User: What surface does this 66-residue minibinder cover on its target, a Mycobacterium cupin type-2 domain-containing protein?

Target: MEAGMPDQELAQYGGGVAAIDVVMETPDLRVSRFTLAPHGVLPWHLHSQIVDYFVGITGNVEVETRDPVERIELAPGVEFRVRPGRPHVVRNNGAELATYLIVQGVGAYDRIPAPPTDEV

Starting binder: MSESEEEKKRRDMRILLEAMRFAKKFIKRFPGDDEEVLKLMIQRIAKYNAKNGADLEEIIEILRMR

A model of the two together, with the target as the first chain:
């Protein structure tokens, strides 16, 4: 399987992700640098096995979760993790490109859509 | 300007060293939580980086950190 920025993966995010640099990938571990477009959104999803470990690099990316609800700004050097089963969304609310490092593992990668929770 | 293949490799290896340092900080900050999975990640990243020509002294230094 290739490392780098596959066009098909970028297309899945509807233009919210400007670039994905897959630095290392094995069957159960992935290290990537994501660049989000201005106002870009990585839609709500969850993973069944892996943990997402985020570190901010440039700009200010927001990660929002459910179960429980948290909101964190990934300023440069700020760390955050999302355990398996927790729905989350990643947003660049700014007008500039923003980047973060994400280490995903250990386990089989999946991406399960998790539509927003409506408050009644 | 496009990045040369060698420049990209060097950048990738530095990113992987940062990922290892980050994982070590996470273990220290949250002892007992994700410790086993993070140790496994560190070992896997270290092996990959060494195989691809990263600075072995820097890898060893990170592996020895408390």
């Amino acid at each position: 399987m290739e490392a780098g920025m596959p066009d098909q993966e970028l297309a899945q995010y509807g233009g919210g992700v400007a670039a994905i640099d897959v630095v290392m990938e094995t069957p159960d571990l992935r290290v990537s640098r994501f660049t989000l477009a201005p106002h870009g959104v990585l839609p709500w999803h969850l993973h069944s096995q892996i943990v997402d470990y985020f570190v901010g690099i440039t700009g200010n990316v927001e990660v929002e979760t459910r179960d429980p609800v948290e909101r964190i700004e990934l300023a440069p050097g700020v760390e955050f993790r999302v355990r398996p089963g927790r729905p989350h969304v990643v947003r660049n609310n700014g007008a500039e490109l923003a980047t973060y490092l994400i280490v995903q593992g250990v386990g089989a990668y999946d991406r399960i859509p998790a539509p927003p929770t409506d408050e009644v | 300007m496009s990045e040369s293949e060698e420049e990209k490799k060097r950048r990738d290896m530095r990113i992987l060293l940062e990922a290892m340092r980050f994982a070590k900080k996470f273990i220290k900050r949250f002892p007992g939580d994700d410790e086993e999975v993070l140790k496994l990640m560190i070992q896997r990243i270290a092996k990959y980086n060494a195989k691809n020509g990263a600075d072995l002294e820097e890898i060893i230094e990170i592996l020895r950190m408390r």

Reply: It covers a face made mostly of strands. Target residues Val23, Met24, Leu29, Val31, Tyr53, Val55 and Val103 form a largely hydrophobic patch, bordered by charged Asp21, Asp28, Arg33, Glu79, Arg81 and Arg83. The binder lays two helices and their connecting loop across it. All structures and binding outcomes here are computed predictions, not measurements.

User: Binder Leu38, in the second helix, rests against target Tyr53. Does Leu38 to Ile make a tighter or a looser binder?

Reply: Looser, by prediction, so Leu38 stays. The variant has no reliable placement on the target. Isoleucine branches nearer the backbone, which may suit the helix or the tyrosine ring less well.

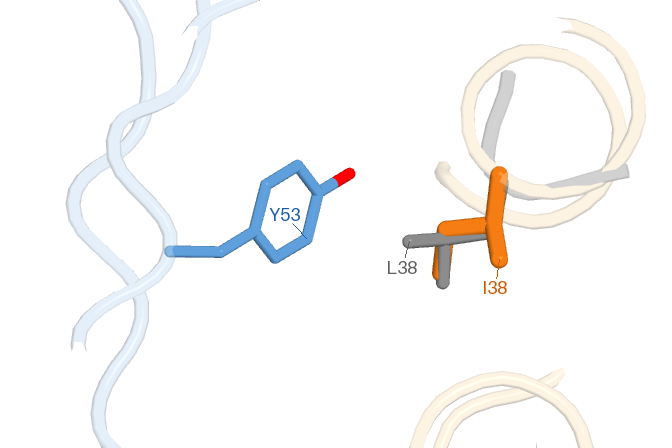
Leu38 to Ile beside target Tyr53, with the old side chain gray, the new one orange and target residues blue. The close-ups each come from a single predicted structure, whose polar contacts are dashed; the description keeps to bonds found in a majority of the models.

User: Binder Phe26 touches target Tyr53 and Arg81, and binder Asp33, in the loop, pairs with target Arg83. Would Phe26 to Trp with Asp33 to Glu be an upgrade?

Reply: Yes, a predicted upgrade, and both carry forward. Trp26 lies against Tyr53, while Glu33 only grazes Arg83. The larger ring may cover the surface better, but neither edit is tested alone.

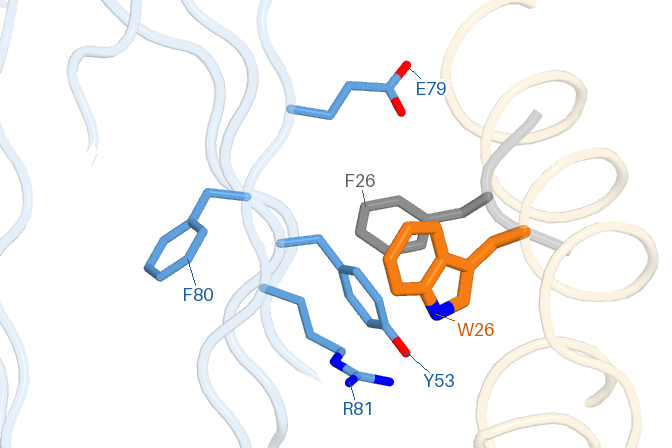
Phe26 to Trp with target Tyr53, Glu79, Phe80 and Arg81.

User: Binder Leu40 contacts Val106 in a target loop. Is Leu40 to Ala an upgrade or a downgrade?

Reply: A computed upgrade, giving the best design so far. Ala40 hardly reaches Val106, so contacts don't explain the gain. Alanine favors helices, and bulk may be unnecessary here.

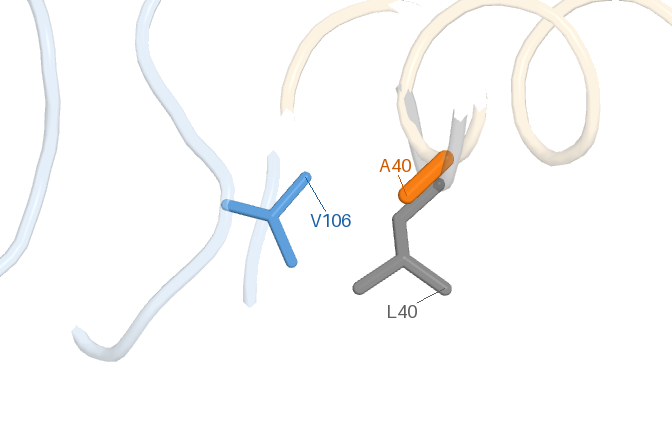
Leu40 to Ala beside target Val106.

User: Binder Leu16 sits among target Val23, Met24 and Val31, and Leu38 meets target Tyr53. With Leu16 to Tyr and Leu38 to Arg, is binding tighter or looser?

Reply: Far looser in the prediction, so both leucines remain. No dependable bound arrangement emerges. A bulky polar ring or a charge could each disrupt hydrophobic packing.

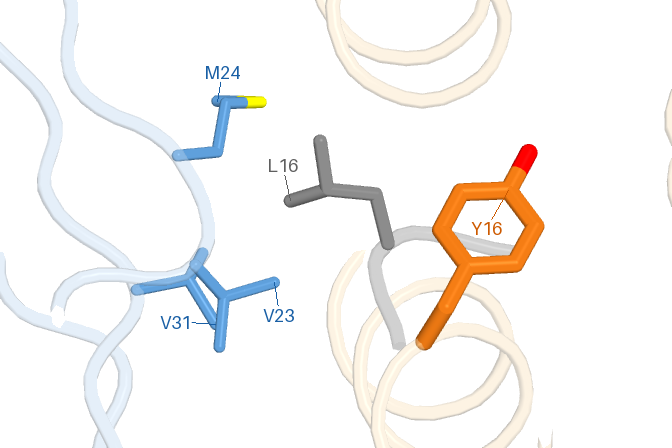
Leu16 to Tyr with target Val23, Met24 and Val31.

User: Binder Asp12 touches target Val23 and lies near the like charge of target Asp21. Suppose the edit is Asp12 to Asn. Is that an upgrade?

Reply: No, a large predicted downgrade, and Asp12 stays. Removing a repulsion sounds helpful, yet the variant cannot be placed with confidence. The contacts don't explain this; perhaps the aspartate balances the binder's own nearby positive charges.

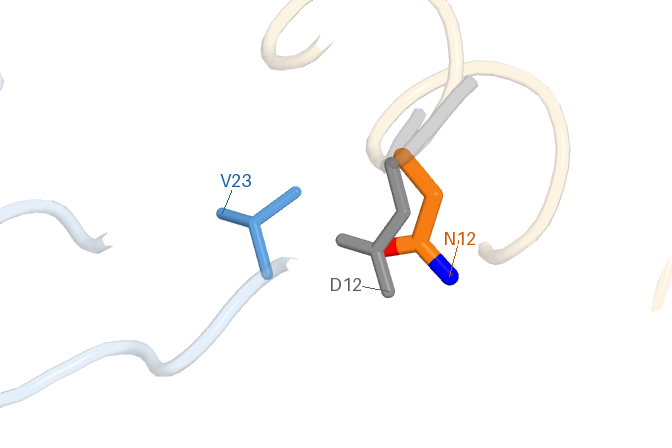
Asp12 to Asn, laid onto the earlier design's pose, beside target Val23.

User: Binder Phe22 touches target Val55 and Glu79. Trp26, as now modelled, touches both, plus target Tyr53 and Val103, and hydrogen-bonds to Glu79. Is Phe22 to Tyr with Trp26 to Val an upgrade or a downgrade?

Reply: A steep downgrade is predicted, and neither is kept. The binder's position becomes uncertain. Valine probably gives up much of the ring's coverage, though the added hydroxyl could also contribute.

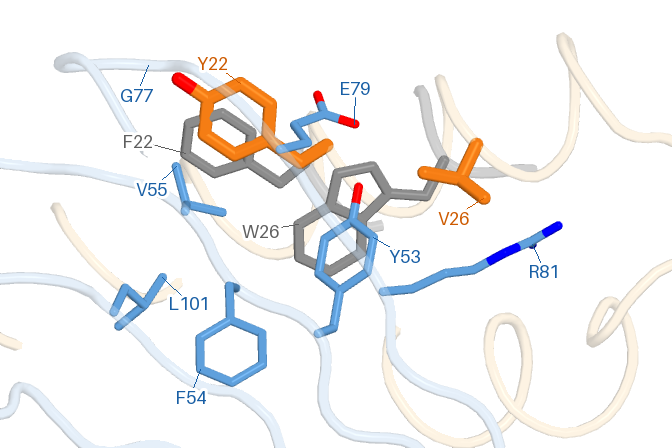
Phe22 to Tyr and Trp26 to Val amid target residues including Tyr53, Val55, Glu79 and Arg81.

User: Binder Ala19 just brushes target Val103, and binder Asn49 has no lasting target contact. Is the variant with Ala19 to Val and Asn49 to Met tighter or looser?

Reply: Tighter, as modelled, and both join the best design so far. Val19 presses on Val103, while Met49 still lacks a steady partner. Elsewhere, binder Ala40 gains contact with target Val106, and Phe22 loses target Glu79. Valine plausibly fills a gap, but its share of the gain is unknown.

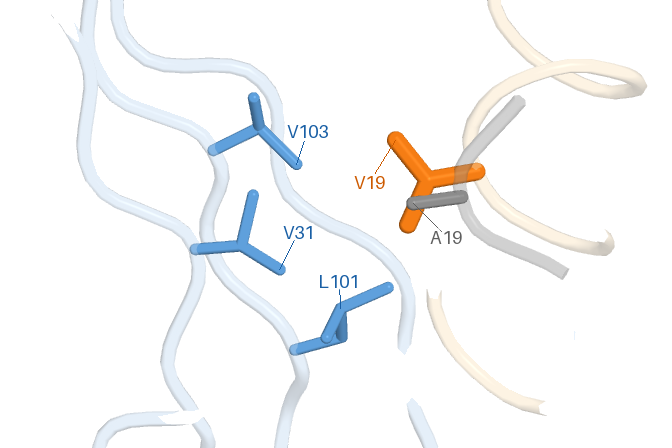
Ala19 to Val with target Val31, Leu101 and Val103.

User: Binder Arg44 forms a salt bridge with target Asp28 and lies along target Leu29 and Val106. Leu16 still meets target Val23, Met24 and Val31. Would Leu16 to Phe with Arg44 to Ser be an upgrade?

Reply: No, expected binding falls sharply, and both are dropped. The model finds no trustworthy fit. Serine cannot replace the salt bridge, and phenylalanine may crowd the leucine's site.

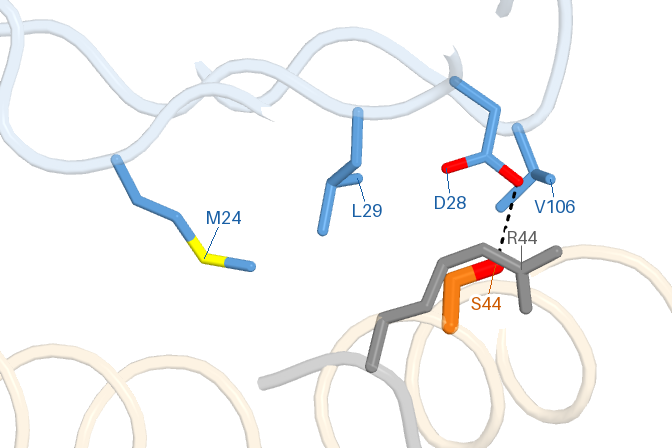
Arg44 to Ser with target Met24, Asp28, Leu29 and Val106.

User: In the binder's second helix, Val37 skims target Val51, Tyr53, Gly105 and Val106, while Ile45 contacts target Met24 and Leu29. Is Val37 to Leu with Ile45 to Val an upgrade or a downgrade?

Reply: Neither; the prediction is a sideways move, and the pair is left out. Leu37 settles against Tyr53 and Gly105, while Val45 keeps only Met24. Gained and lost packing may cancel.

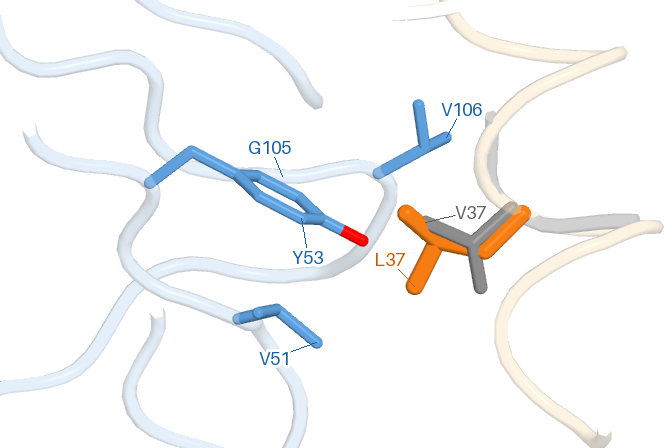
Val37 to Leu with target Val51, Tyr53, Gly105 and Val106.

User: Binder Phe22, in the first helix, now rests on target Val55. Is the Phe22 to Arg variant tighter or looser?

Reply: Predicted tighter, making it the best design so far. Arg22 keeps Val55, forms a salt bridge with target Glu79 and hydrogen-bonds to the backbone of target Gly77. Binder Lys25 and Trp26 lose their bonds to Glu79. Arginine seems to suit this border, its stem covering hydrophobic surface while its tip reaches polar partners.

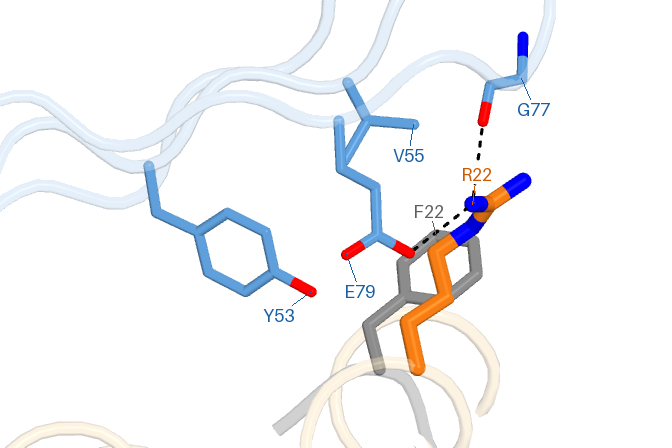
Phe22 to Arg with target Tyr53, Val55, Gly77 and Glu79.

User: Binder Glu33 scarcely meets target Arg81, and Arg44 holds target Asp28, Leu29 and Val106. Suppose the edits are Glu33 to Tyr and Arg44 to Lys. An upgrade?

Reply: No, more of a wash in predicted binding, so neither carries forward. Tyr33 leans on target Arg83 and Pro84, while binder Arg22 loses target Gly77. Lys44 preserves the salt bridge and packing, suggesting that either long, positive side chain can serve.

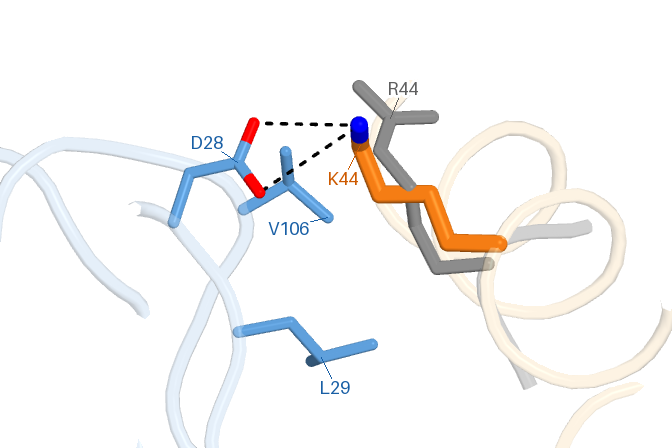
Arg44 to Lys with target Asp28, Leu29 and Val106.

User: Binder Trp26 now lies against target Arg81. Is Trp26 to Asn an upgrade or a downgrade?

Reply: Neither; computed binding is about level, and Trp26 stays. Asn26 hydrogen-bonds to target Tyr53, Glu79 and Arg81, which may make up for the missing ring.

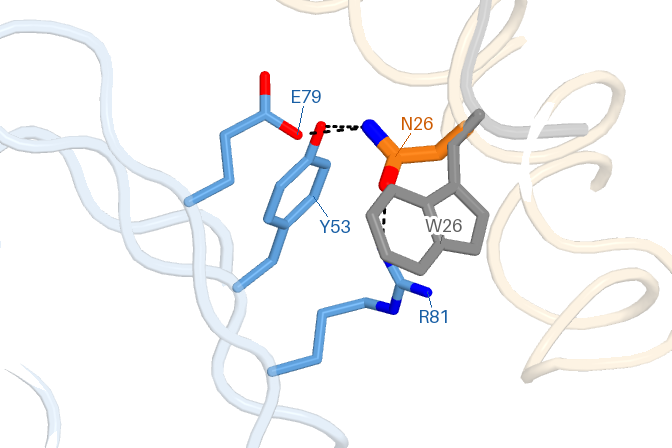
Trp26 to Asn with target Tyr53, Glu79 and Arg81.

User: Binder Arg22 engages target Val55, Gly77 and Glu79, with Trp26 on target Arg81. Do Arg22 to Phe and Trp26 to Phe tighten or loosen binding?

Reply: They are predicted to loosen it and are discarded. Phe26 keeps Arg81, and Phe22 touches target Tyr53 and Glu79 without arginine's salt bridge or backbone bond. That loss is a likely cause, consistent with the earlier single edit at position 22.

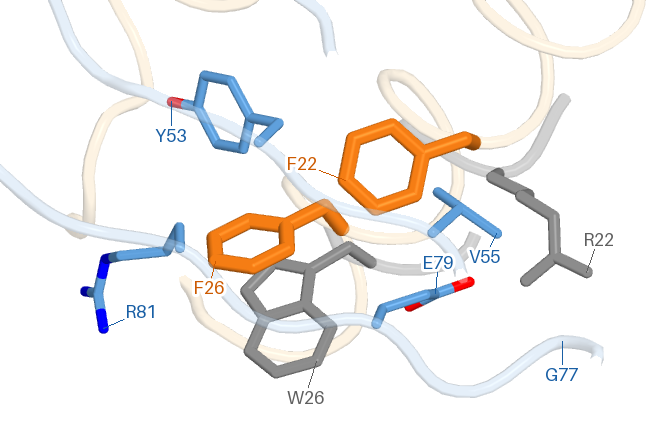
Arg22 to Phe and Trp26 to Phe with target Tyr53, Val55, Gly77, Glu79 and Arg81.

User: Binder Trp26 rests on target Arg81, which Glu33 only brushes. Would Trp26 to Glu with Glu33 to Asp be an upgrade?

Reply: No, the modelled result is a wash, leaving the design unchanged. Glu26 pairs with Arg81, while Asp33 makes a backbone hydrogen bond to Arg81 and a salt bridge with target Arg83. Repulsion between Glu26 and target Glu79 may offset these gains.

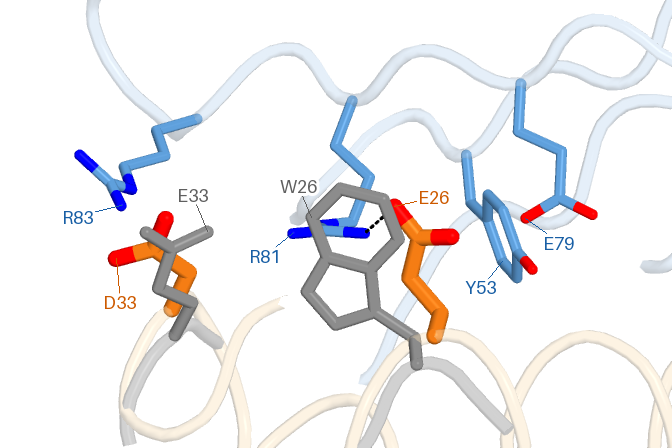
Trp26 to Glu and Glu33 to Asp with target Tyr53, Glu79, Arg81 and Arg83.

User: Binder Arg11 pairs with target Asp21 but sits near target Arg33, and binder Ile15 touches target Val23 and Leu101. Is Arg11 to Tyr with Ile15 to Met an upgrade or a downgrade?

Reply: A sideways move, by prediction, so neither is adopted. Both new side chains lie against Arg33, and Met15 also touches target Ile57 and Leu101. Binder Asp12 gains a salt bridge with Arg33, perhaps compensating for the one Arg11 made.

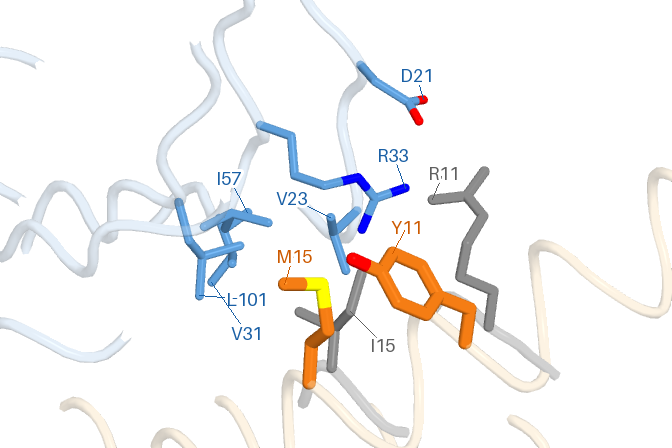
Ile15 to Met and Arg11 to Tyr amid target residues including Asp21, Val23, Arg33, Ile57 and Leu101.

User: Binder Leu16 contacts target Val23, Met24 and Val31, and Arg22 contacts target Val55, Gly77 and Glu79. Is Leu16 to Phe with Arg22 to Lys tighter or looser?

Reply: Much looser, as computed, and neither is kept. Phe16 retains only Val23, and binder Lys8 and Arg11 lose their salt bridges with target Asp21. Lys22 keeps the Gly77 and Glu79 bonds but loses Val55. The ring may displace the start of the first helix, although lysine could share the blame.

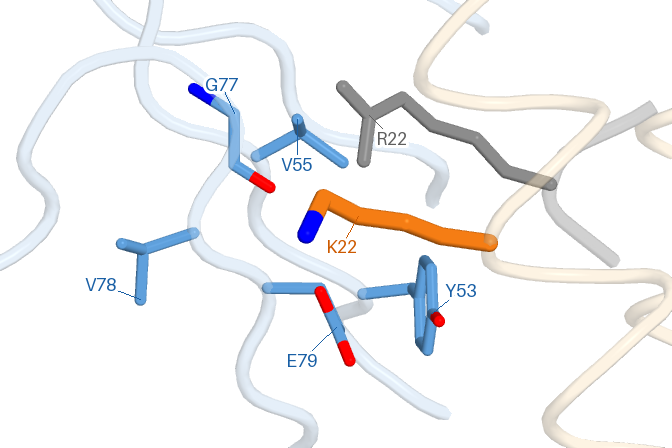
Arg22 to Lys with target Tyr53, Val55, Gly77, Val78 and Glu79.

User: Which design is best overall?

Reply: The one combining Ala19 to Val, Phe22 to Arg, Phe26 to Trp, Asp33 to Glu, Leu40 to Ala and Asn49 to Met. It is predicted to bind far better than the start, with a confidently modelled interface.

Final binder: MSESEEEKKRRDMRILLEVMRRAKKWIKRFPGEDEEVLKAMIQRIAKYMAKNGADLEEIIEILRMR

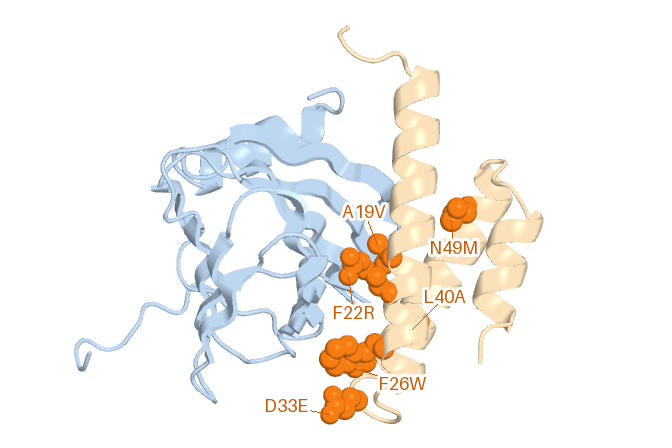
The whole final complex, with the target pale blue, the binder pale orange and side chains that differ from the start as orange spheres.

User: What does this target want from a binder?

Reply: The predictions favor an aliphatic center: binder Ile15 and Leu16 around target Val23, Val19 on target Val103, Leu38 and Met41 on target Tyr53, and Ile45 on target Met24 and Leu29.

Around it they favor complementary charges: binder Lys8 and Arg11 for target Asp21, Arg22 for target Glu79, Asp34 for target Arg81 and Arg83, and arginine or lysine at 44 for target Asp28. Binder position 40 does better with alanine than leucine, and position 26 accepts tryptophan or a polar side chain that bonds to the target.

They disfavor isoleucine at binder position 38, asparagine at 12 and a return to phenylalanine at 22. Every variant with an aromatic ring at 16 fares far worse, though always alongside another edit. Tyrosine or lysine at 22, valine at 26, arginine at 38 and serine at 44 also deserve caution, with the same doubt over which edit is responsible.